An exposed aromatic ring, small hydroxyl groups and several positive charges pose a mixed chemical problem: a binder must cover nonpolar surface without leaving polar groups short of partners. This site belongs to an acylphosphatase from a Candidatus Aenigmatarchaeota archaeon, and the binder is a helical miniprotein of 77 residues. All structures and binding outcomes here are predictions, with no affinity measurements behind them.

Target sequence: MEGKESTIKAGYEKTRAHVVITGRVQGVFFRSTLRSKAKLYEIRGWTRNRQDGSVEALFEGDPDRVQKMITFCWEGPPGAEVDNVDVEYKKPRMDLTGFEIKH

Starting binder, the first parent sequence: QLSKEEKRKAQEILDSKMKELEEILDNLESMSDDELEKKLAKTYEEFKKIGGEKFEELWKNFKANYEFQKKLIEEAR

Here is the predicted structure of the unmutated complex.
């Protein structure tokens, strides 16, 4: 494994997190803000508004940057009042190329 | 009192305007400050013409998020 670790480690150190954000979180540009942060952090995934009033998202990328995304979900953009962030970690699939807002 | 169809149409207009504002936010880095200021002024005038508490609230939230996202971009440099 020595001599190849840097290349292999770059491929192994990804996190995939599914989140559901509850509170006063729709109508405050949560999804747009998540997309802007995801672009800056090279996070792949998506976000959408759910009919129950929550914001749902999927984040895939470097563990420290996915954690920054989750930390932001607790804070929320201006106008948001976040009650809870439910996080479920999943097996990385690396099957997405960007971050999209689903409608 | 508004009909079910009239309520649905009003919500569709709000959703359409929300998407327009999201597009402005998506293009913050690709527009010059002058282009952006002109687009913001034009968009605000459209919102004033529509009027109503929901459109005013949407605009206030957009302006706060616009300023937040501009600051976020500056901090990333």
């Amino acid at each position: 494994m020595e001599g190849k670790e840097s290349t292999i480690k770059a491929g192994y150190e990804k996190t995939r997190a599914h989140v559901v954000i509850t509170g006063r979180v729709q109508g405050v540009f949560f999804r747009s803000t998540l997309r802007s942060k995801a672009k800056l952090y090279e996070i792949r995934g998506w976000t959408r508004n759910r009919q129950d009033g929550s914001v749902e998202a999927l984040f895939e990328g470097d563990p420290d940057r996915v954690q920054k995304m989750i930390t932001f979900c607790w804070e929320g953009p201006p106008g948001a009042e976040v009650d809870n962030v439910d996080v479920e970690y999943k097996k990385p699939r690396m099957d997405l190329t960007g971050f999209e807002i689903k409608h | 009192q508004l009909s079910k169809e009239e309520k649905r149409k009003a919500q569709e207009i709000l959703d359409s305007k929300m998407k327009e504002l999201e597009e402005i936010l998506d293009n913050l880095e690709s527009m010059s400050d002058d282009e952006l200021e002109k687009k913001l002024a034009k968009t605000y005038e459209e919102f004033k013409k529509i009027g109503g508490e929901k459109f005013e609230e949407l605009w206030k939230n957009f302006k706060a998020n616009y300023e937040f996202q501009k600051k976020l971009i500056e901090e990333a440099r």

The first mutant pairs L25I with N61R. Binder L25, in helix 1, rests on target F29 and S32, while N61, in helix 3, only grazes target G27, V28 and F29. Predicted engagement of the target wanes. R61 lies against V28 and F29, but I25 loses S32, and the salt bridge from binder E57 to target R24 disappears. These losses may outweigh the added packing.

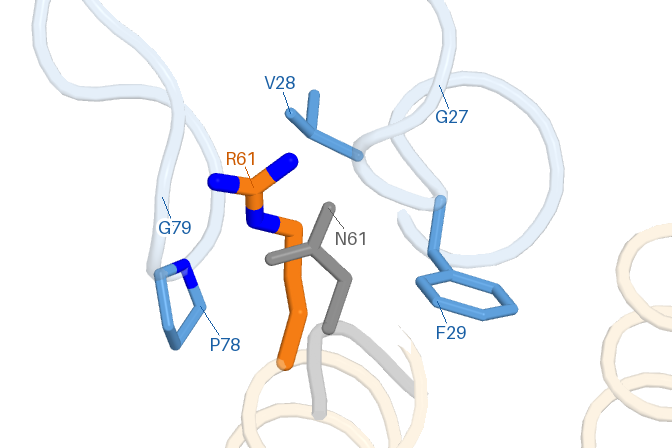
N61R beside target G27, V28, F29 and P78, with the old side chain gray, the new one orange and target residues blue. Here and below, any dashes link polar atoms that lie close in one sampled model; a bond that most other predictions lack is treated as absent in the text.

Next come K19A, L21V and E75M. Binder K19 touches target H103, L21 touches target F29, and E75 has no steady partner. The computed change in binding is a decrease. The complex cannot be modelled reliably, so blaming the shorter helix 1 side chains is only a guess.

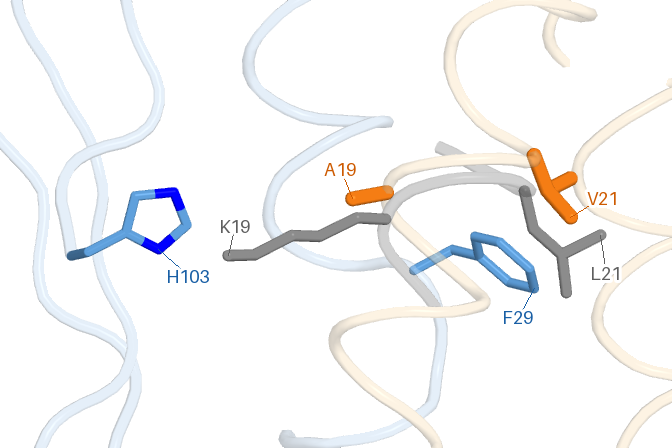
L21V and K19A with target F29 and H103.

M18E and E20K both fall in helix 1, where M18 contacts target G27 and F29 and E20 makes no lasting target contact. For this binder, the pair is predicted to help binding, and both join the parent sequence. E18 keeps only F29, and K20 stays free. The contacts do not explain the gain, though glutamate may suit the nearby positive charge of target R31.

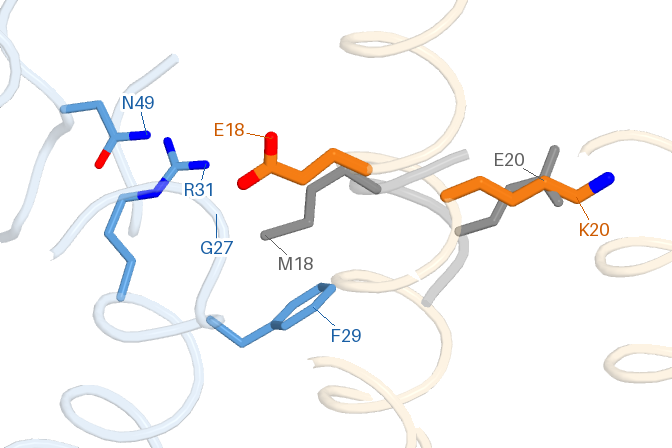
M18E and E20K with target G27, F29 and R31.

E18L and L72Y alter a helix 1 contact with target F29 and a helix 3 contact with target S36 and L40. In this mutant, predicted recognition of the target is much poorer. No dependable binding arrangement emerges. Tyrosine may be too bulky at position 72, but its effect cannot be separated from removing the glutamate.

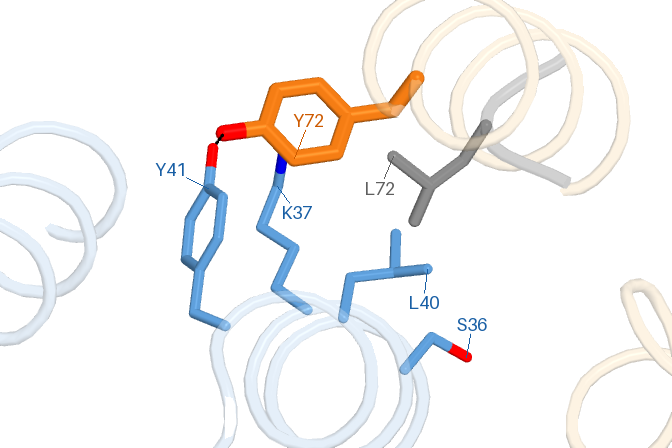
L72Y among target S36, K37, L40 and Y41.

L21V now accompanies F68Y. Binder L21 meets target F29, and F68, in helix 3, lies against target T33, K37, F72 and P78. Modelled engagement falls sharply. V21 still reaches F29, while Y68 gains a hydrogen bond to K37 but loses F72. Looser nonpolar packing at either position could be responsible.

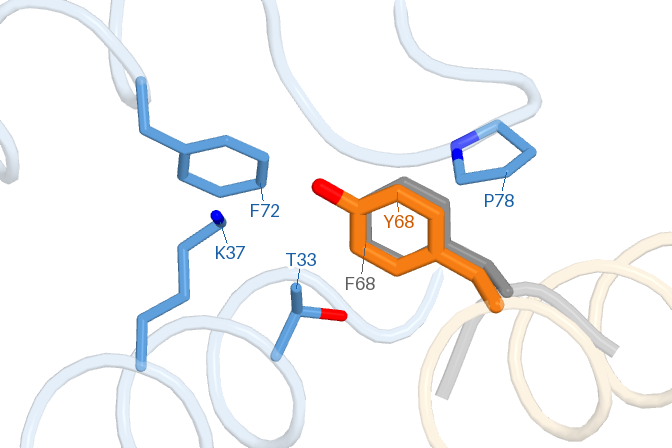
F68Y with target T33, K37, F72 and P78.

L58R and F62L replace two helix 3 residues that press against target F29. The expected effect on binding is a large decrease, and the binder's placement becomes uncertain. Introducing a charge beside the target's ring while removing an aromatic neighbour plausibly spoils the pocket around it.

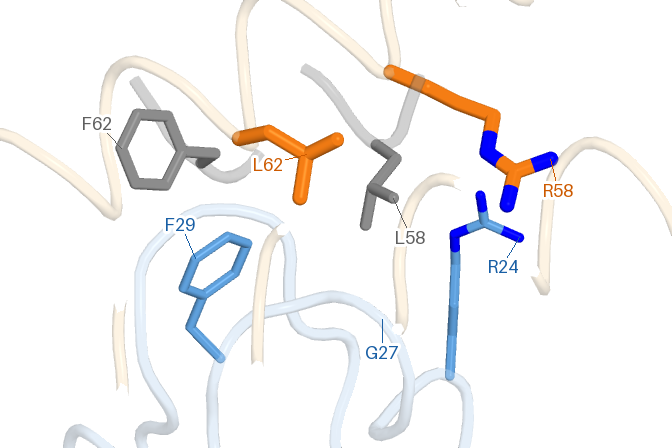
F62L and L58R near target R24, G27 and F29.

Another mutant combines E22Q with F68Y. Binder E22, in helix 1, touches target F29 and forms a salt bridge with target R31; F68 covers the patch around target F72 and P78. The combination is predicted to hinder binding greatly. Neutral Q22 forfeits the bridge and merely brushes the target, Y68 loses target K37, and binder N61 loses its packing against F29. Glutamine seems to give up the charge attraction with little in return.

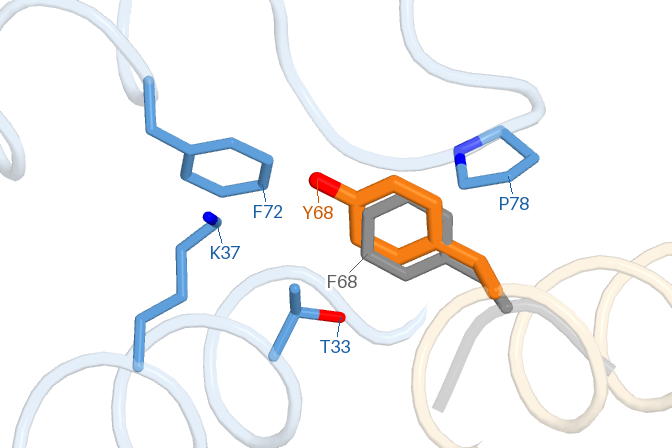
F68Y beside target T33, K37, F72 and P78.

E18T and Q69Y follow. Binder E18 contacts target F29, and Q69, in helix 3, hydrogen-bonds to target S32 and S36. Computed recognition is far poorer, with no trustworthy model of the complex. A rigid tyrosine may be unable to serve both serines as a flexible amide does, though the shorter T18 could also contribute.

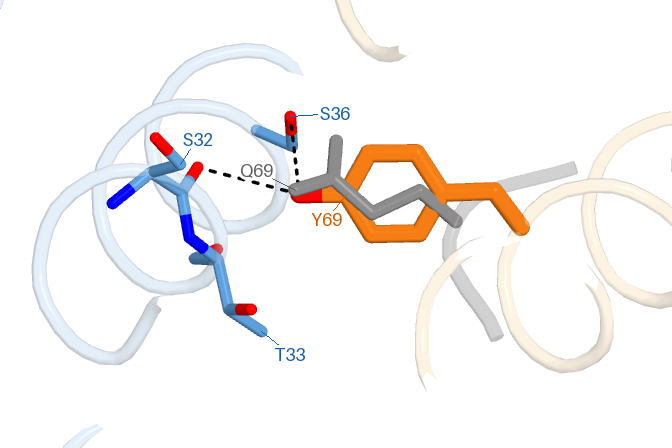
Q69Y with target S32, T33 and S36.

E22I, L58V and L72Q arrive together. Binder E22 and L58 both touch target F29, E22 also pairs with target R31, and L72 leans on target S36 and L40. Predicted engagement weakens markedly. I22 keeps F29 without the salt bridge, and V58 scarcely reaches the ring. Q72 hydrogen-bonds to target K37, but binder Q69 loses its bond to S36. The new polar contact probably cannot repay these losses.

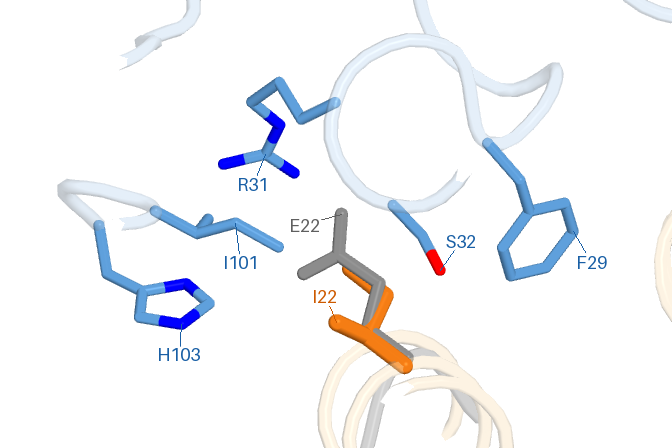
E22I near target F29, R31, S32 and I101.

E22M with F68Y again changes the glutamate facing target F29 and R31 and the ring facing target T33, K37, F72 and P78. The computed change in binding is an increase, and both replacements enter the parent sequence. M22 lies along target F29, R31 and I101, while Y68 retains the old ring's partners. This mutant differs from the E22Q and F68Y mutant only at position 22, so methionine is clearly preferred to glutamine here. Its flexible, nonpolar chain probably packs well enough to offset the missing salt bridge. Tyrosine's own contribution remains unknown.

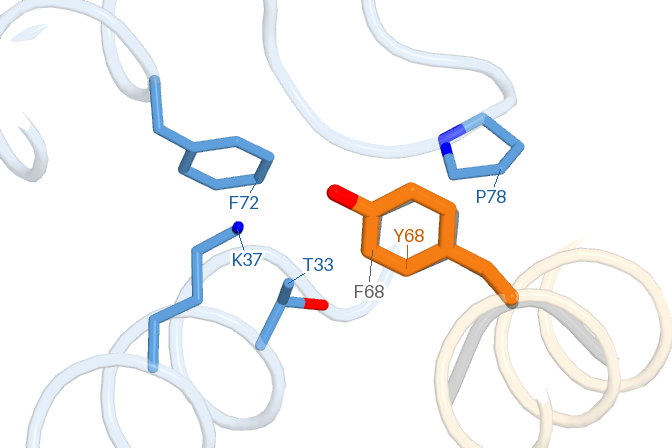
F68Y against target T33, K37, F72 and P78.

E29D and N65R act on different helices. In the current parent sequence, binder E29 forms a salt bridge with target K39, while N65 touches target F29 and hydrogen-bonds to target T33. Together they are expected to hinder binding severely. The shorter D29 loses its bridge. R65 bonds to target T33 and S36, and binder K19 and L58 gain contacts, but L25 leaves target S32 and Y68 leaves target T33 and P78. The long arginine may displace its neighbours.

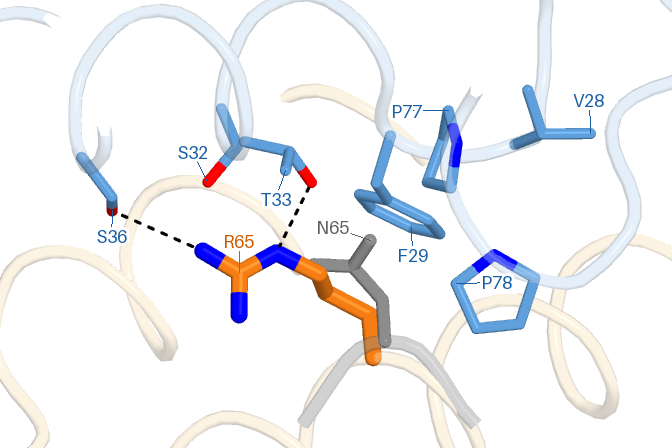
N65R among target F29, T33, S36 and P78.

M31A and N65D replace a binder loop residue with no steady target contact and the helix 3 asparagine facing target F29 and T33. Modelled recognition is much poorer, and no reliable pose is found. Contacts offer no explanation; either losing methionine's support of the fold or partly burying a charge could be costly.

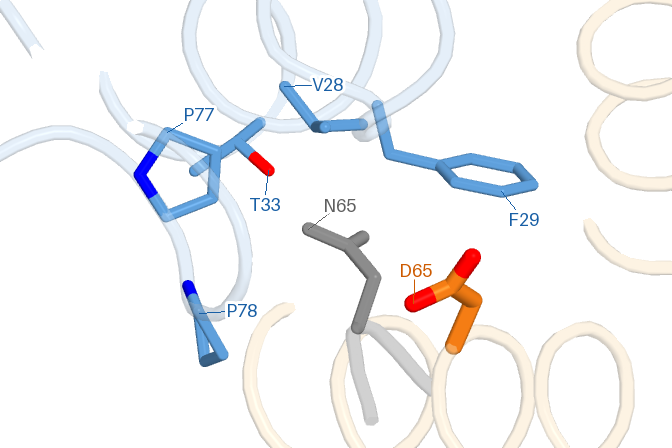
N65D with target V28, F29, T33 and P78.

N65D next appears with T43V and E45K. Binder T43 and E45, in helix 2, have no regular target partners, while N65 meets target F29 and T33. Predicted engagement intensifies, and all three pass into the parent sequence. D65 preserves the asparagine's contacts, binder Q69 gains a hydrogen bond to T33, and V43 and K45 remain off the interface. Aspartate is therefore acceptable in this setting, which casts suspicion on M31A in the previous mutant, but no single replacement can claim the gain.

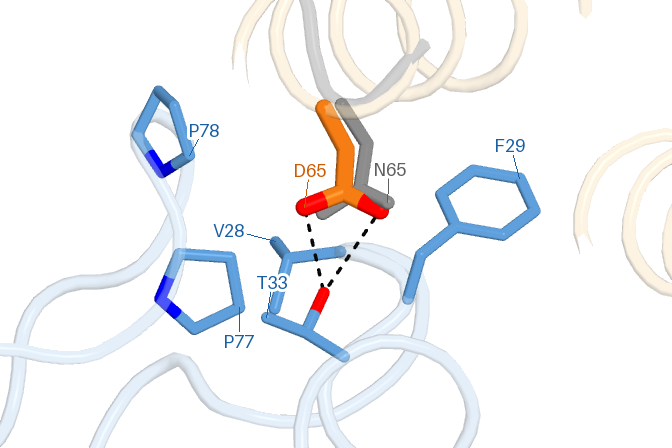
N65D beside target V28, F29, T33 and P78.

K49E and I50A in helix 2, with E75M in helix 3, change binder residues that lack consistent target contacts. The predicted result is a large decrease in binding, without a credible bound structure. Trimming isoleucine to alanine might weaken the binder's core, but the contacts cannot confirm this.

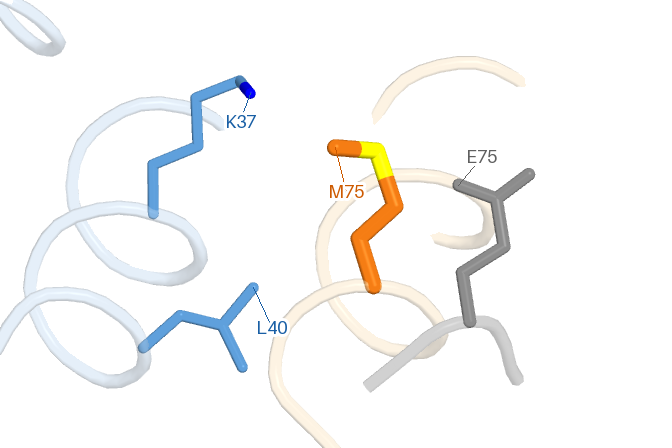
E75M near target K37 and L40, with the mutant laid onto the parent sequence's pose.

L21A shortens a binder side chain that touches target F29, and K63E reverses a helix 3 charge with no steady target partner. For this binder, the pair is predicted to hinder binding strongly. A21 still meets F29 and E63 stays free, but the binder sits differently. Leucine's bulk may help fix its orientation around the ring.

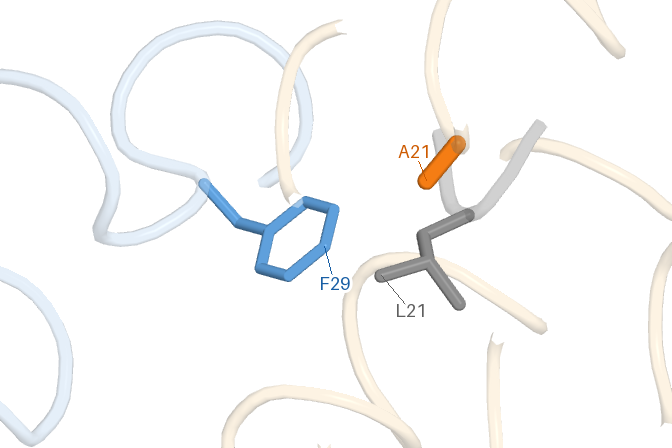
L21A with target F29.

K49E and K63E reverse the charges of two binder lysines, neither in regular contact with the target. Computed recognition is poorer. Neither glutamate gains a partner, so direct contacts do not explain the decline; altered charge balance within the binder is one possibility.

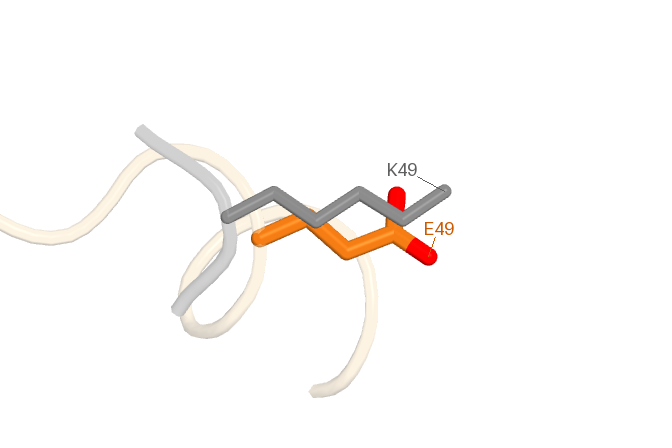
K49E, with no target residue close enough to be drawn.

The best design is thus the parent sequence carrying M18E, E20K, E22M, T43V, E45K, N65D and F68Y. Its interface is confidently modelled, and its predicted binding is far better than that of the starting binder.

Final sequence: QLSKEEKRKAQEILDSKEKKLMEILDNLESMSDDELEKKLAKVYKEFKKIGGEKFEELWKNFKADYEYQKKLIEEAR

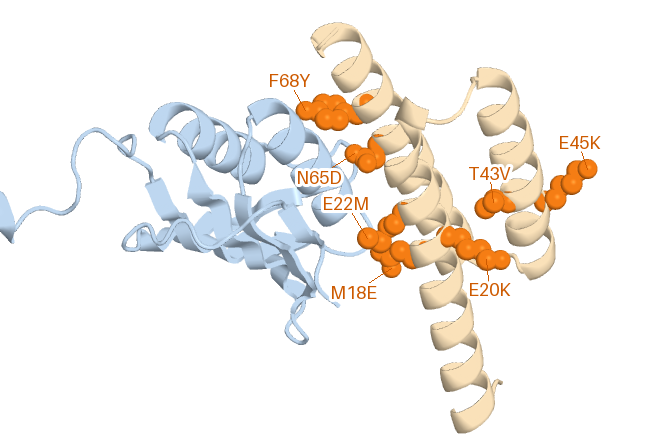
The final complex, with the target pale blue, the binder pale orange and side chains that differ from the start as orange spheres.

The predictions favor a binder that surrounds target F29 with substantial nonpolar side chains: L21, M22, L25, L58 and F62. At the rim they favor acids, with binder E18 and E29 pairing with target R31 and K39. Along helix 3 they favor modestly sized polar groups, with N61 bonding to the backbone of target G27, D65 to target T33, and Q69 to target T33 and S36. An aromatic ring at binder position 68 covers target K37, F72 and P78, and binder L72 meets target L40.

The changes to avoid are less certain, because each comes in combination with others. The predictions disfavor mutants that shrink the side chains around target F29, put arginine at binder positions 58, 61 or 65, glutamine at 22, or tyrosine at 69 or 72. They also suggest care away from the interface, in trimming binder M31 or I50 or reversing the charges of K49 and K63.